Fitting an antibody to the loops and strands of a MaoC family protein

How does an antibody grip a surface where aromatic rings, exposed backbone and charges of both signs lie side by side? Covering the rings is generally favorable, but each polar group taken out of water needs a new partner. That is the problem posed by this site on a MaoC family dehydratase N-terminal domain-containing protein from a Chloroflexota bacterium.

The target sequence is: MEHRIIPRNYYEDWNIGEKFTSPARTVTQADIVNFAGISGDYNLAHTDKEYSRTKGFEKPIVYGWLTLSIAHGLLFRLGLPINSITFMGIDGARFTHWVLPDDTIHCTAEVASKRLTSKPDRGIVNFKALVFNQRAEQVAEMTLNFMYALAPKAA

The starting antibody Fv is: VH: EVKLVESGGGLVQPGGSLKLSCATSGFTFDDHRMYWVRQNSEKRLEWVAFIYAGIDETFYADIVKGRFTISRDNAKNTLYLQMSRLKSEDTAMYYCTRDKFGIDPDTGEPEYKNDWGQGTLVTVSA VL: DIQMTQTTSSLSASLGDRVTISCRASQDISIYVNWYQQKPDGTVKLLIFYAKFLQSGVPSRFSGSGSGTDYSLTISNLEQEDIATYFCQQRDKFPFTFGGGTKLEIL

Computed backbone of the complex, before any changes:
Amino acid sequence: MEHRIIPRNYYEDWNIGEKFTSPARTVTQADIVNFAGISGDYNLAHTDKEYSRTKGFEKPIVYGWLTLSIAHGLLFRLGLPINSITFMGIDGARFTHWVLPDDTIHCTAEVASKRLTSKPDRGIVNFKALVFNQRAEQVAEMTLNFMYALAPKAA
Amino acid sequence: EVKLVESGGGLVQPGGSLKLSCATSGFTFDDHRMYWVRQNSEKRLEWVAFIYAGIDETFYADIVKGRFTISRDNAKNTLYLQMSRLKSEDTAMYYCTRDKFGIDPDTGEPEYKNDWGQGTLVTVSA
Amino acid sequence: DIQMTQTTSSLSASLGDRVTISCRASQDISIYVNWYQQKPDGTVKLLIFYAKFLQSGVPSRFSGSGSGTDYSLTISNLEQEDIATYFCQQRDKFPFTFGGGTKLEIL
Repeated sequence: MEHRIIPRNYYEDWNIGEKFTSPARTVTQADIVNFAGISGDYNLAHTDKEYSRTKGFEKPIVYGWLTLSIAHGLLFRLGLPINSITFMGIDGARFTHWVLPDDTIHCTAEVASKRLTSKPDRGIVNFKALVFNQRAEQVAEMTLNFMYALAPKAA
Repeated sequence: EVKLVESGGGLVQPGGSLKLSCATSGFTFDDHRMYWVRQNSEKRLEWVAFIYAGIDETFYADIVKGRFTISRDNAKNTLYLQMSRLKSEDTAMYYCTRDKFGIDPDTGEPEYKNDWGQGTLVTVSA
Repeated sequence: DIQMTQTTSSLSASLGDRVTISCRASQDISIYVNWYQQKPDGTVKLLIFYAKFLQSGVPSRFSGSGSGTDYSLTISNLEQEDIATYFCQQRDKFPFTFGGGTKLEIL
């Protein structure tokens, strides 16, 4: 399974329908603790193991935001958005299964659509991303919007 | 109405090959995990092979690894199992299954999409 | 591979009875067990997913319980249509193995 691509510089380098698979990463309790400190979100579902047990979970639940952040990072490890100009947004984020500490996740991406901007030197490539756990359950989905430069004109 | 219809089974000699197909309708094929499961004459169920919903990531039972290939054609809503170097132990009824866990966006409740086809019989005999 | 054991291969009961079918995993699988019903005609339906959740369209007389290594399927108020073989399946780790099945017969 290929977990890295040759980095692509330009809008034209992406073809609609291309698909990619990232490397995997285990999500840890330490990741949750660090994210709580960064975000300031100390909701008991993420920070209190005994509270989590009253809701039927043996461990605190991973933040949806953290799952999205890790998925984005996995696509960077794959090499997918590394040469983009900027990350423009996220469309249609949905959480479709819970994630717990010690779950291992990986991300798939597909070039879903592309559009040119009103500026002649840039375009947006939209990647449909799916996140899967070690049981092959989809845990999240979203569309990531990245801006790329257009290729330099050929002579 | 969800339908999964397997085809391509039959009688084959040891060492032979078969390609099974599973035609589907009534659901969004592209976003479902797909499985082949087989049931032998002793009625034991064995998971055979699995393919992810979003990309060509696959897993196989050890006893078929290297001999069987699962694939999907999302444009045709069809799942395939290419079987080669068949052995008598591969004799079974082969079922196609669809599989998706989700959270109902209206109610927040767990929802499981799972349906099995009626099976196609593969007999490996001299 | 994770072994799933249904020690009772065949079970006889009367209409209206309450029966419990057991399934044991060779290691902790959290809650990731599905229960399936196979009718005599070969038709397979999911009854219970993730140990305890009742599948849509399945009668409420079916219920599931368990965690860790020990799981059970309970059928209350047994009906004629419940004649079938019942299989558990673990979904925690590939390969997603099945139990050997428990054939239910009604006297």

Every structure and outcome here is computed rather than measured. Numbering runs sequentially along each chain; binder residues are marked VH or VL, and unmarked residues belong to the target.

Is predicted binding better after VH R33T/VL Y50L, or not? Not. It's far worse. In the starting design, VH R33 forms a salt bridge with target E137 and hydrogen bonds to the backbone of R135 and A136, while VL Y50 bonds to H97 and E137 and lies against W98. Threonine lacks arginine's reach and charge, and leucine has neither ring nor hydroxyl. Either loss could matter, but the variant cannot be placed reliably on the target.

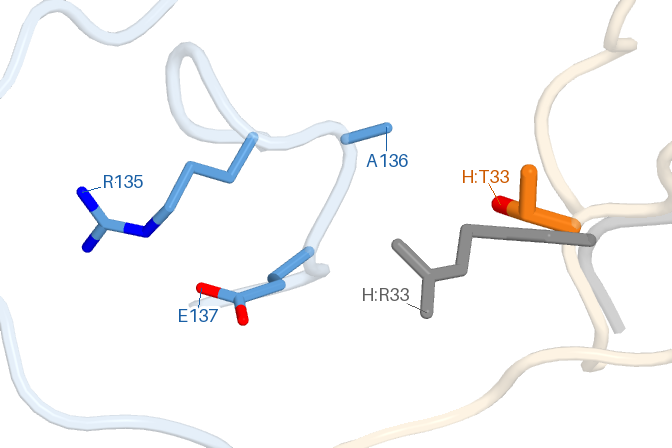
VH R33T beside target R135, A136 and E137, with the old side chain gray, the new one orange and target residues blue. The close-ups each come from a single predicted structure, whose polar contacts are dashed; only those that persist from model to model count as bonds in the text.

Could you tell me whether VH F101L/VL F94W improves affinity? No, predicted affinity drops sharply. VH F101 rests against target H97 and W98, whereas VL F94 only grazes Q134, R135 and A136. Leucine may cover the rings less well, or tryptophan may crowd the loop. Without a dependable model of the new complex, both remain guesses.

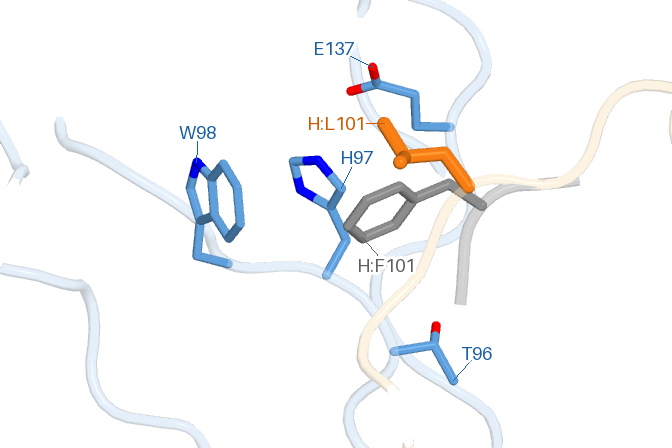
VH F101L with target T96, H97, W98 and E137.

Does the VL R91D/F94Q variant hold onto the target as well as before? No, it is predicted to hold on less well. Both original side chains merely brush target R135. An aspartate near that arginine looks attractive on paper, but no trustworthy binding arrangement emerges, and the faint original contacts do not explain the loss. The starting sequence remains the working design.

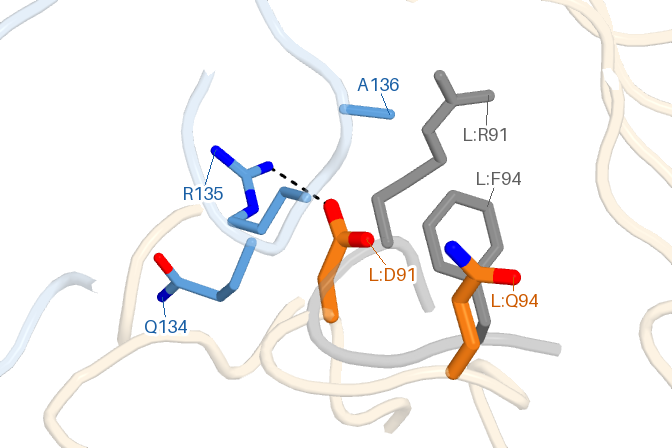
VL R91D/F94Q with target Q134, R135 and A136.

Can VL S30I/K52R be regarded as beneficial for engaging the target? Yes, it is predicted to be beneficial. Neither old side chain has a lasting contact. Now VL I30 lightly meets target L100 and R135, and VL R52 just reaches K55 and G56. Isoleucine suits a leucine neighbor, and arginine can donate hydrogen bonds to backbone, so either may usefully extend the interface. Both edits enter the working design.

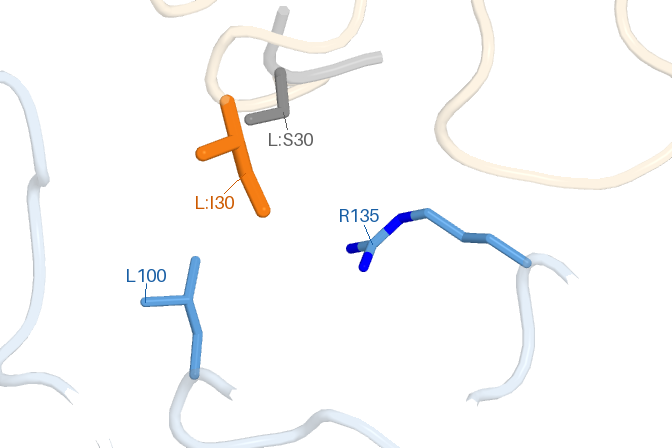
VL S30I with target L100 and R135.

Is binding better after VH Y52W/I103F, or not? Not better; predicted binding is about unchanged. VH W52 lies against target H106, F132 and A136, just as tyrosine does. VH F103 keeps the contact with T96 and adds H97 and W98, while VL F53 also meets W98. The extra aromatic contact brings no evident net gain, and neither edit is kept.

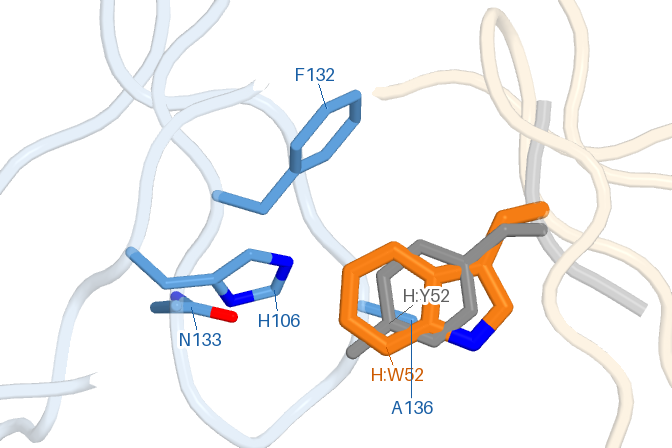
VH Y52W with target H106, F132, N133 and A136.

Would you tell me whether VH G54A/VL Y32D improves affinity? No, computed affinity falls steeply. VH G54 only skims target K19, but VL Y32 hydrogen bonds to W98 and leans on R135. A short aspartate probably cannot do both jobs. The variant's placement is uncertain, however, and the added methyl group at VH 54 may share the blame.

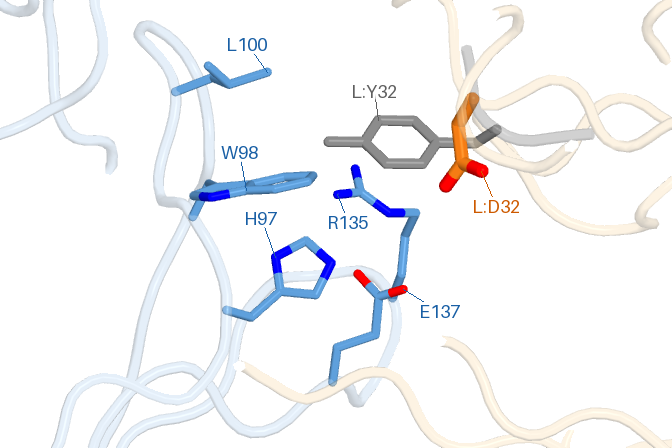
VL Y32D with target H97, W98, L100, R135 and E137.

Does the VH G54K/T58I variant hold on as well as the working design? Yes, and far better in the prediction. Where glycine offers almost nothing, VH K54 lies across target L130 and F132 and hydrogen bonds to Q138. Lysine suits such a patch, with a hydrocarbon stem for the nonpolar residues and an amino tip for the amide. Neighboring VH I55 moves from T108 to A136. VH 58 makes no persistent contact before or after, so lysine is the likelier contributor, though it is not tested alone. Both edits are carried forward.

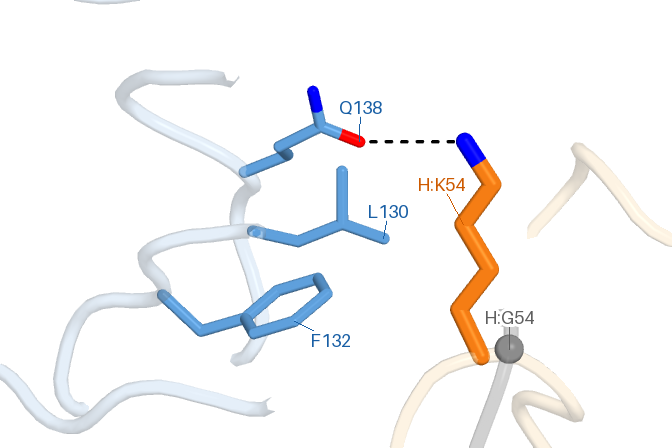
VH G54K with target L130, F132 and Q138.

Can VH G102L/VL D92N be counted as beneficial? No, it is predicted to be detrimental. VH 102 hardly reaches target T96 as either residue. VL D92 holds R135 through a salt bridge and a backbone hydrogen bond; neutral asparagine still hydrogen bonds but cannot pair charges. The VH R33 salt bridge to E137 also disappears. New contacts from VL Y32 and VH R33 apparently fail to compensate.

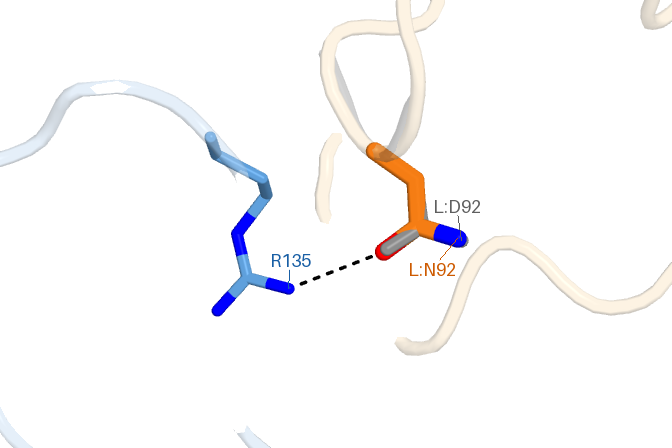
VL D92N with target R135.

Is modelled binding better after VL Y50R/R52T, or not? It's much worse. VL R50 keeps a hydrogen bond to target H97 and gains a salt bridge with E137, but loses tyrosine's packing against H97 and W98. VL T52 gives up the bonds that arginine makes in the working design to the backbone of K55 and G56. The new charge pair seems a poor exchange for those combined losses.

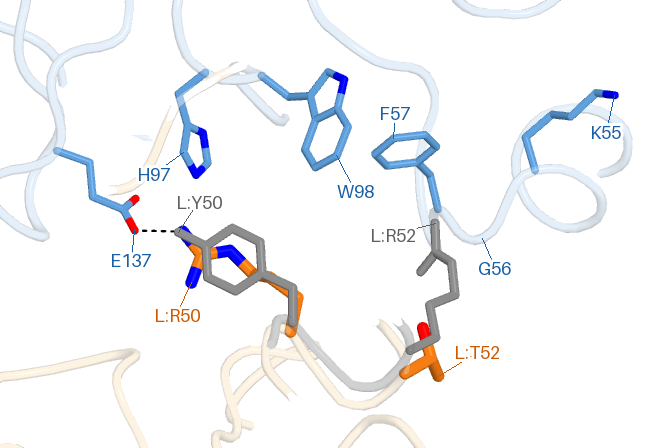
VL Y50R/R52T with target K55, G56, H97, W98 and E137.

May I ask whether VH G102S/VL Y32E improves affinity? No, expected affinity drops a long way. VH 102 stays at the fringe of target T96. VL E32 forms a salt bridge with R135, but abandons tyrosine's contacts with H97 and W98 and brings a negative charge close to E137. That repulsion and the missing ring plausibly outweigh the attraction. VL D92 also loses its backbone bond to R135.

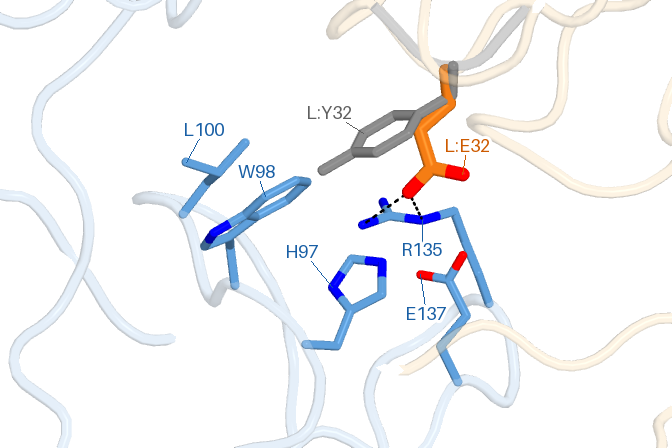
VL Y32E with target H97, W98, R135 and E137.

Does the VH K54S/VL I31Q variant still hold on as well? No, its predicted hold is far weaker. Serine retains none of lysine's contacts with target L130, F132 and Q138. VL I31 nestles against F57 and W98, whereas polar glutamine only grazes G56 and E58. Hydrogen bonds from VL Y32 to W98 and VL Y50 to H97 vanish too, so the damage may come from both chains.

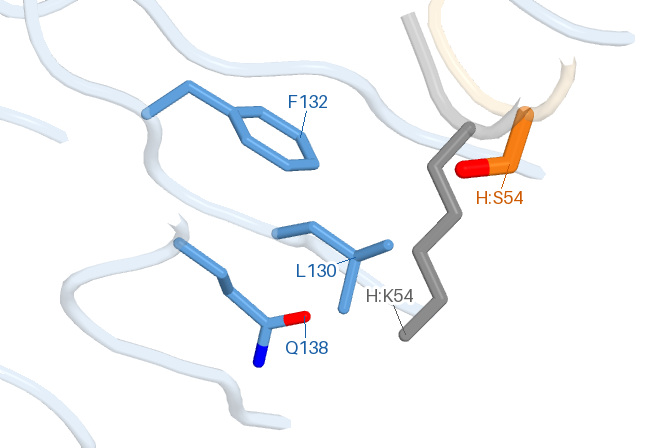
VH K54S with target L130, F132 and Q138.

Can VH D30Y/Y52A be regarded as beneficial for engagement? Yes, the computed effect is beneficial. VH 30 has no stable contact either way. VH A52 surrenders tyrosine's packing against target F132 and A136, keeping just a light touch on A136. Elsewhere, VH R33 gains a bond to the R135 backbone and VL F94 leaves A136. A smaller residue might let its neighbors settle, but the contacts do not clearly explain the gain. Both edits join the working design.

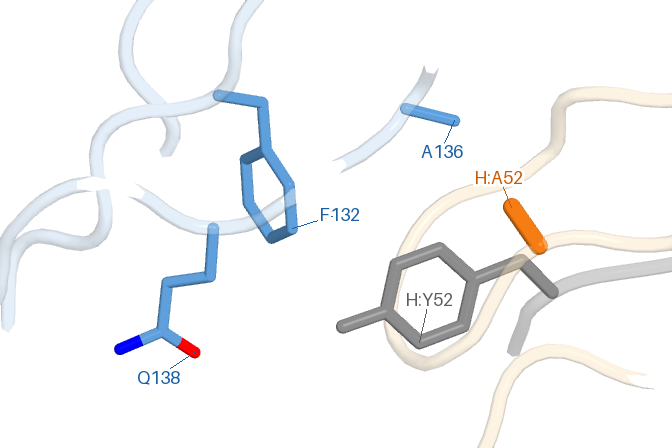
VH Y52A with target F132, A136 and Q138.

Is binding better after VH I55R/VL D92N, or not? Not. It's predicted to be far worse. VH R55 stays against target F132 and bonds to H106, but loses isoleucine's contact with A136. VL N92 bonds to Q134 in place of aspartate's salt bridge with R135. The antibody shifts on the target, and VL Y32 loses its bond to W98. This second setback involving VL D92N suggests, without isolating it, that the negative charge matters.

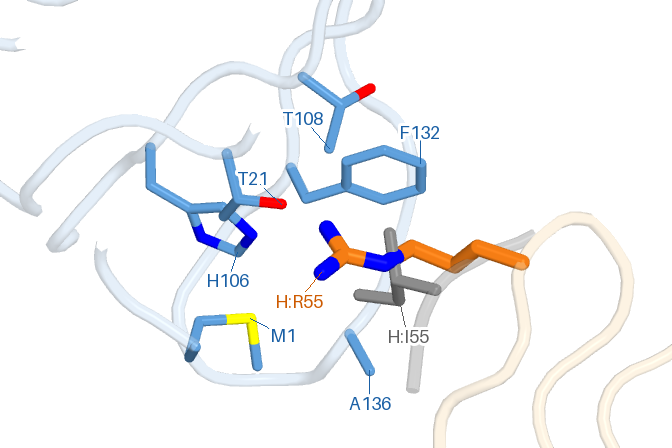
VH I55R with target H106, T108, F132 and A136.

Could you say whether VH A52S/K54D improves affinity? No, predicted affinity drops heavily. VH S52 loses alanine's faint contact with target A136, and VH D54 only brushes F132, without lysine's bond to Q138. VH I55 also comes away from F132 and A136. A short, strongly hydrated carboxylate probably sits poorly beside this nonpolar patch.

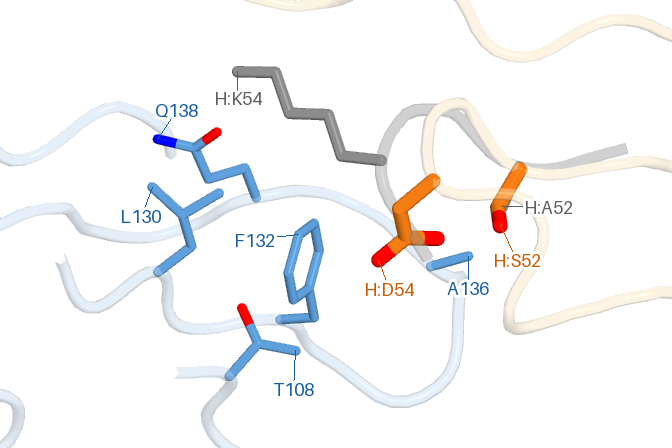
VH A52S/K54D with target L130, F132, A136 and Q138.

Does the VH K54G/VL I30S variant hold the target as well as before? No, it is modelled to hold less well. Both edits restore starting residues. Glycine forfeits the hydrogen bond to target Q138, and serine only skims L100 where isoleucine fits against it. This supports a contribution from VH K54, VL I30 or both, without separating them.

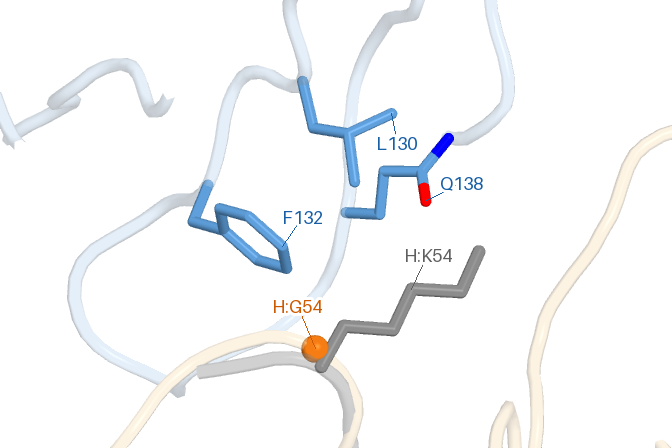
VH K54G with target L130, F132 and Q138.

Can VH G102Y/VL F94S be considered beneficial? No, its predicted effect is detrimental. Even tyrosine at VH 102 makes only glancing contact with target T96. VL F94 rests against R135 in the working design, and serine loses that contact. A ring can shelter arginine's long side chain, so its removal is a plausible cause, although replacing glycine may also strain the VH loop.

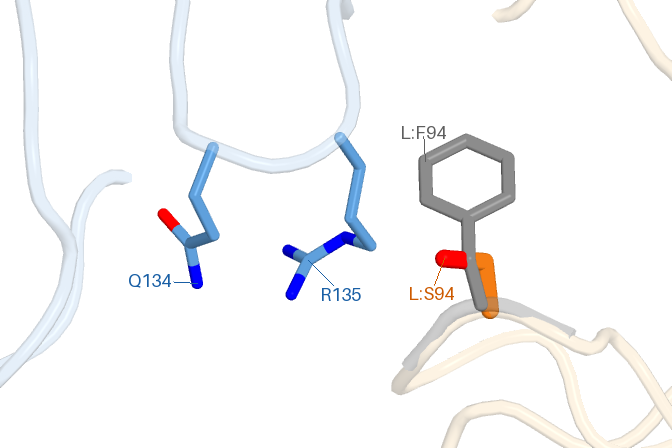
VL F94S with target Q134 and R135.

Is computed binding better after VH A52N/VL Y32D, or not? It's far worse. VH N52 gains a hydrogen bond to the backbone of target A136, VH K54 pairs with E141, and VL D32 pairs with R135. Yet the aspartate sits near E137 and loses tyrosine's hold on W98, while VH I55, VH I103 and VL I31 each lose packing. Again, added polar contacts seem unable to repay lost packing and a nearby like charge.

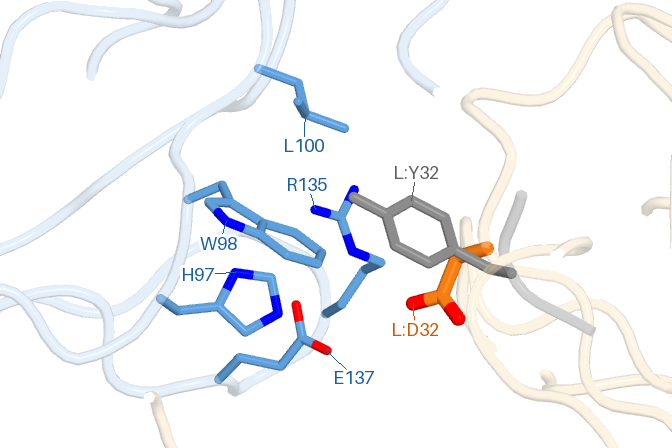
VL Y32D with target H97, W98, L100, R135 and E137.

The best design overall is therefore the working design carrying VH D30Y/Y52A/G54K/T58I and VL S30I/K52R. It is predicted to bind far better than the start, and its interface is modelled with confidence.

Its sequence is: VH: EVKLVESGGGLVQPGGSLKLSCATSGFTFYDHRMYWVRQNSEKRLEWVAFIAAKIDEIFYADIVKGRFTISRDNAKNTLYLQMSRLKSEDTAMYYCTRDKFGIDPDTGEPEYKNDWGQGTLVTVSA VL: DIQMTQTTSSLSASLGDRVTISCRASQDIIIYVNWYQQKPDGTVKLLIFYARFLQSGVPSRFSGSGSGTDYSLTISNLEQEDIATYFCQQRDKFPFTFGGGTKLEIL

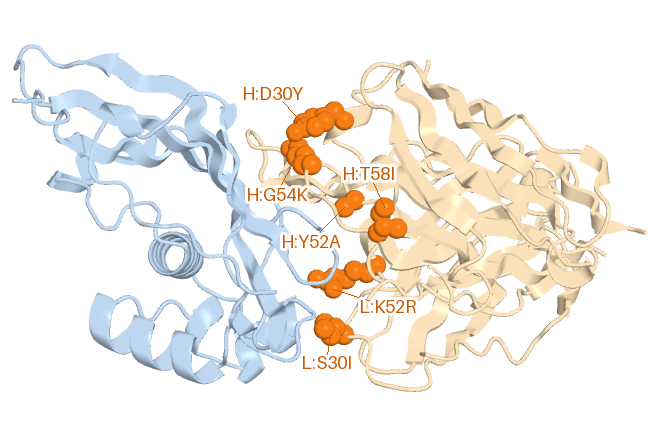
The whole final complex, with the target pale blue, the binder pale orange and side chains that differ from the start as orange spheres.

The predictions favor a binder that covers target H97 and W98 with aromatic side chains: VH F101, and tyrosines at VL 32 and VL 50 that also supply hydrogen bonds. Along target R135 to E137, they favor an acid at VL 92, arginine at VH 33, and phenylalanines at VL 94 and VH 50. Around this center, isoleucines at VH 55, VL 30 and VL 31 meet target F132, L100 and F57 respectively, while the long donors VH K54 and VL R52 reach Q138 and the K55 backbone. VH 52 can be small.

Because the edits come in pairs, these individual preferences are inferences. They argue against placing an acid at VL 32, shortening the lysine at VH 54, neutralizing VL 92, and trading a ring that covers target W98 for a new salt bridge.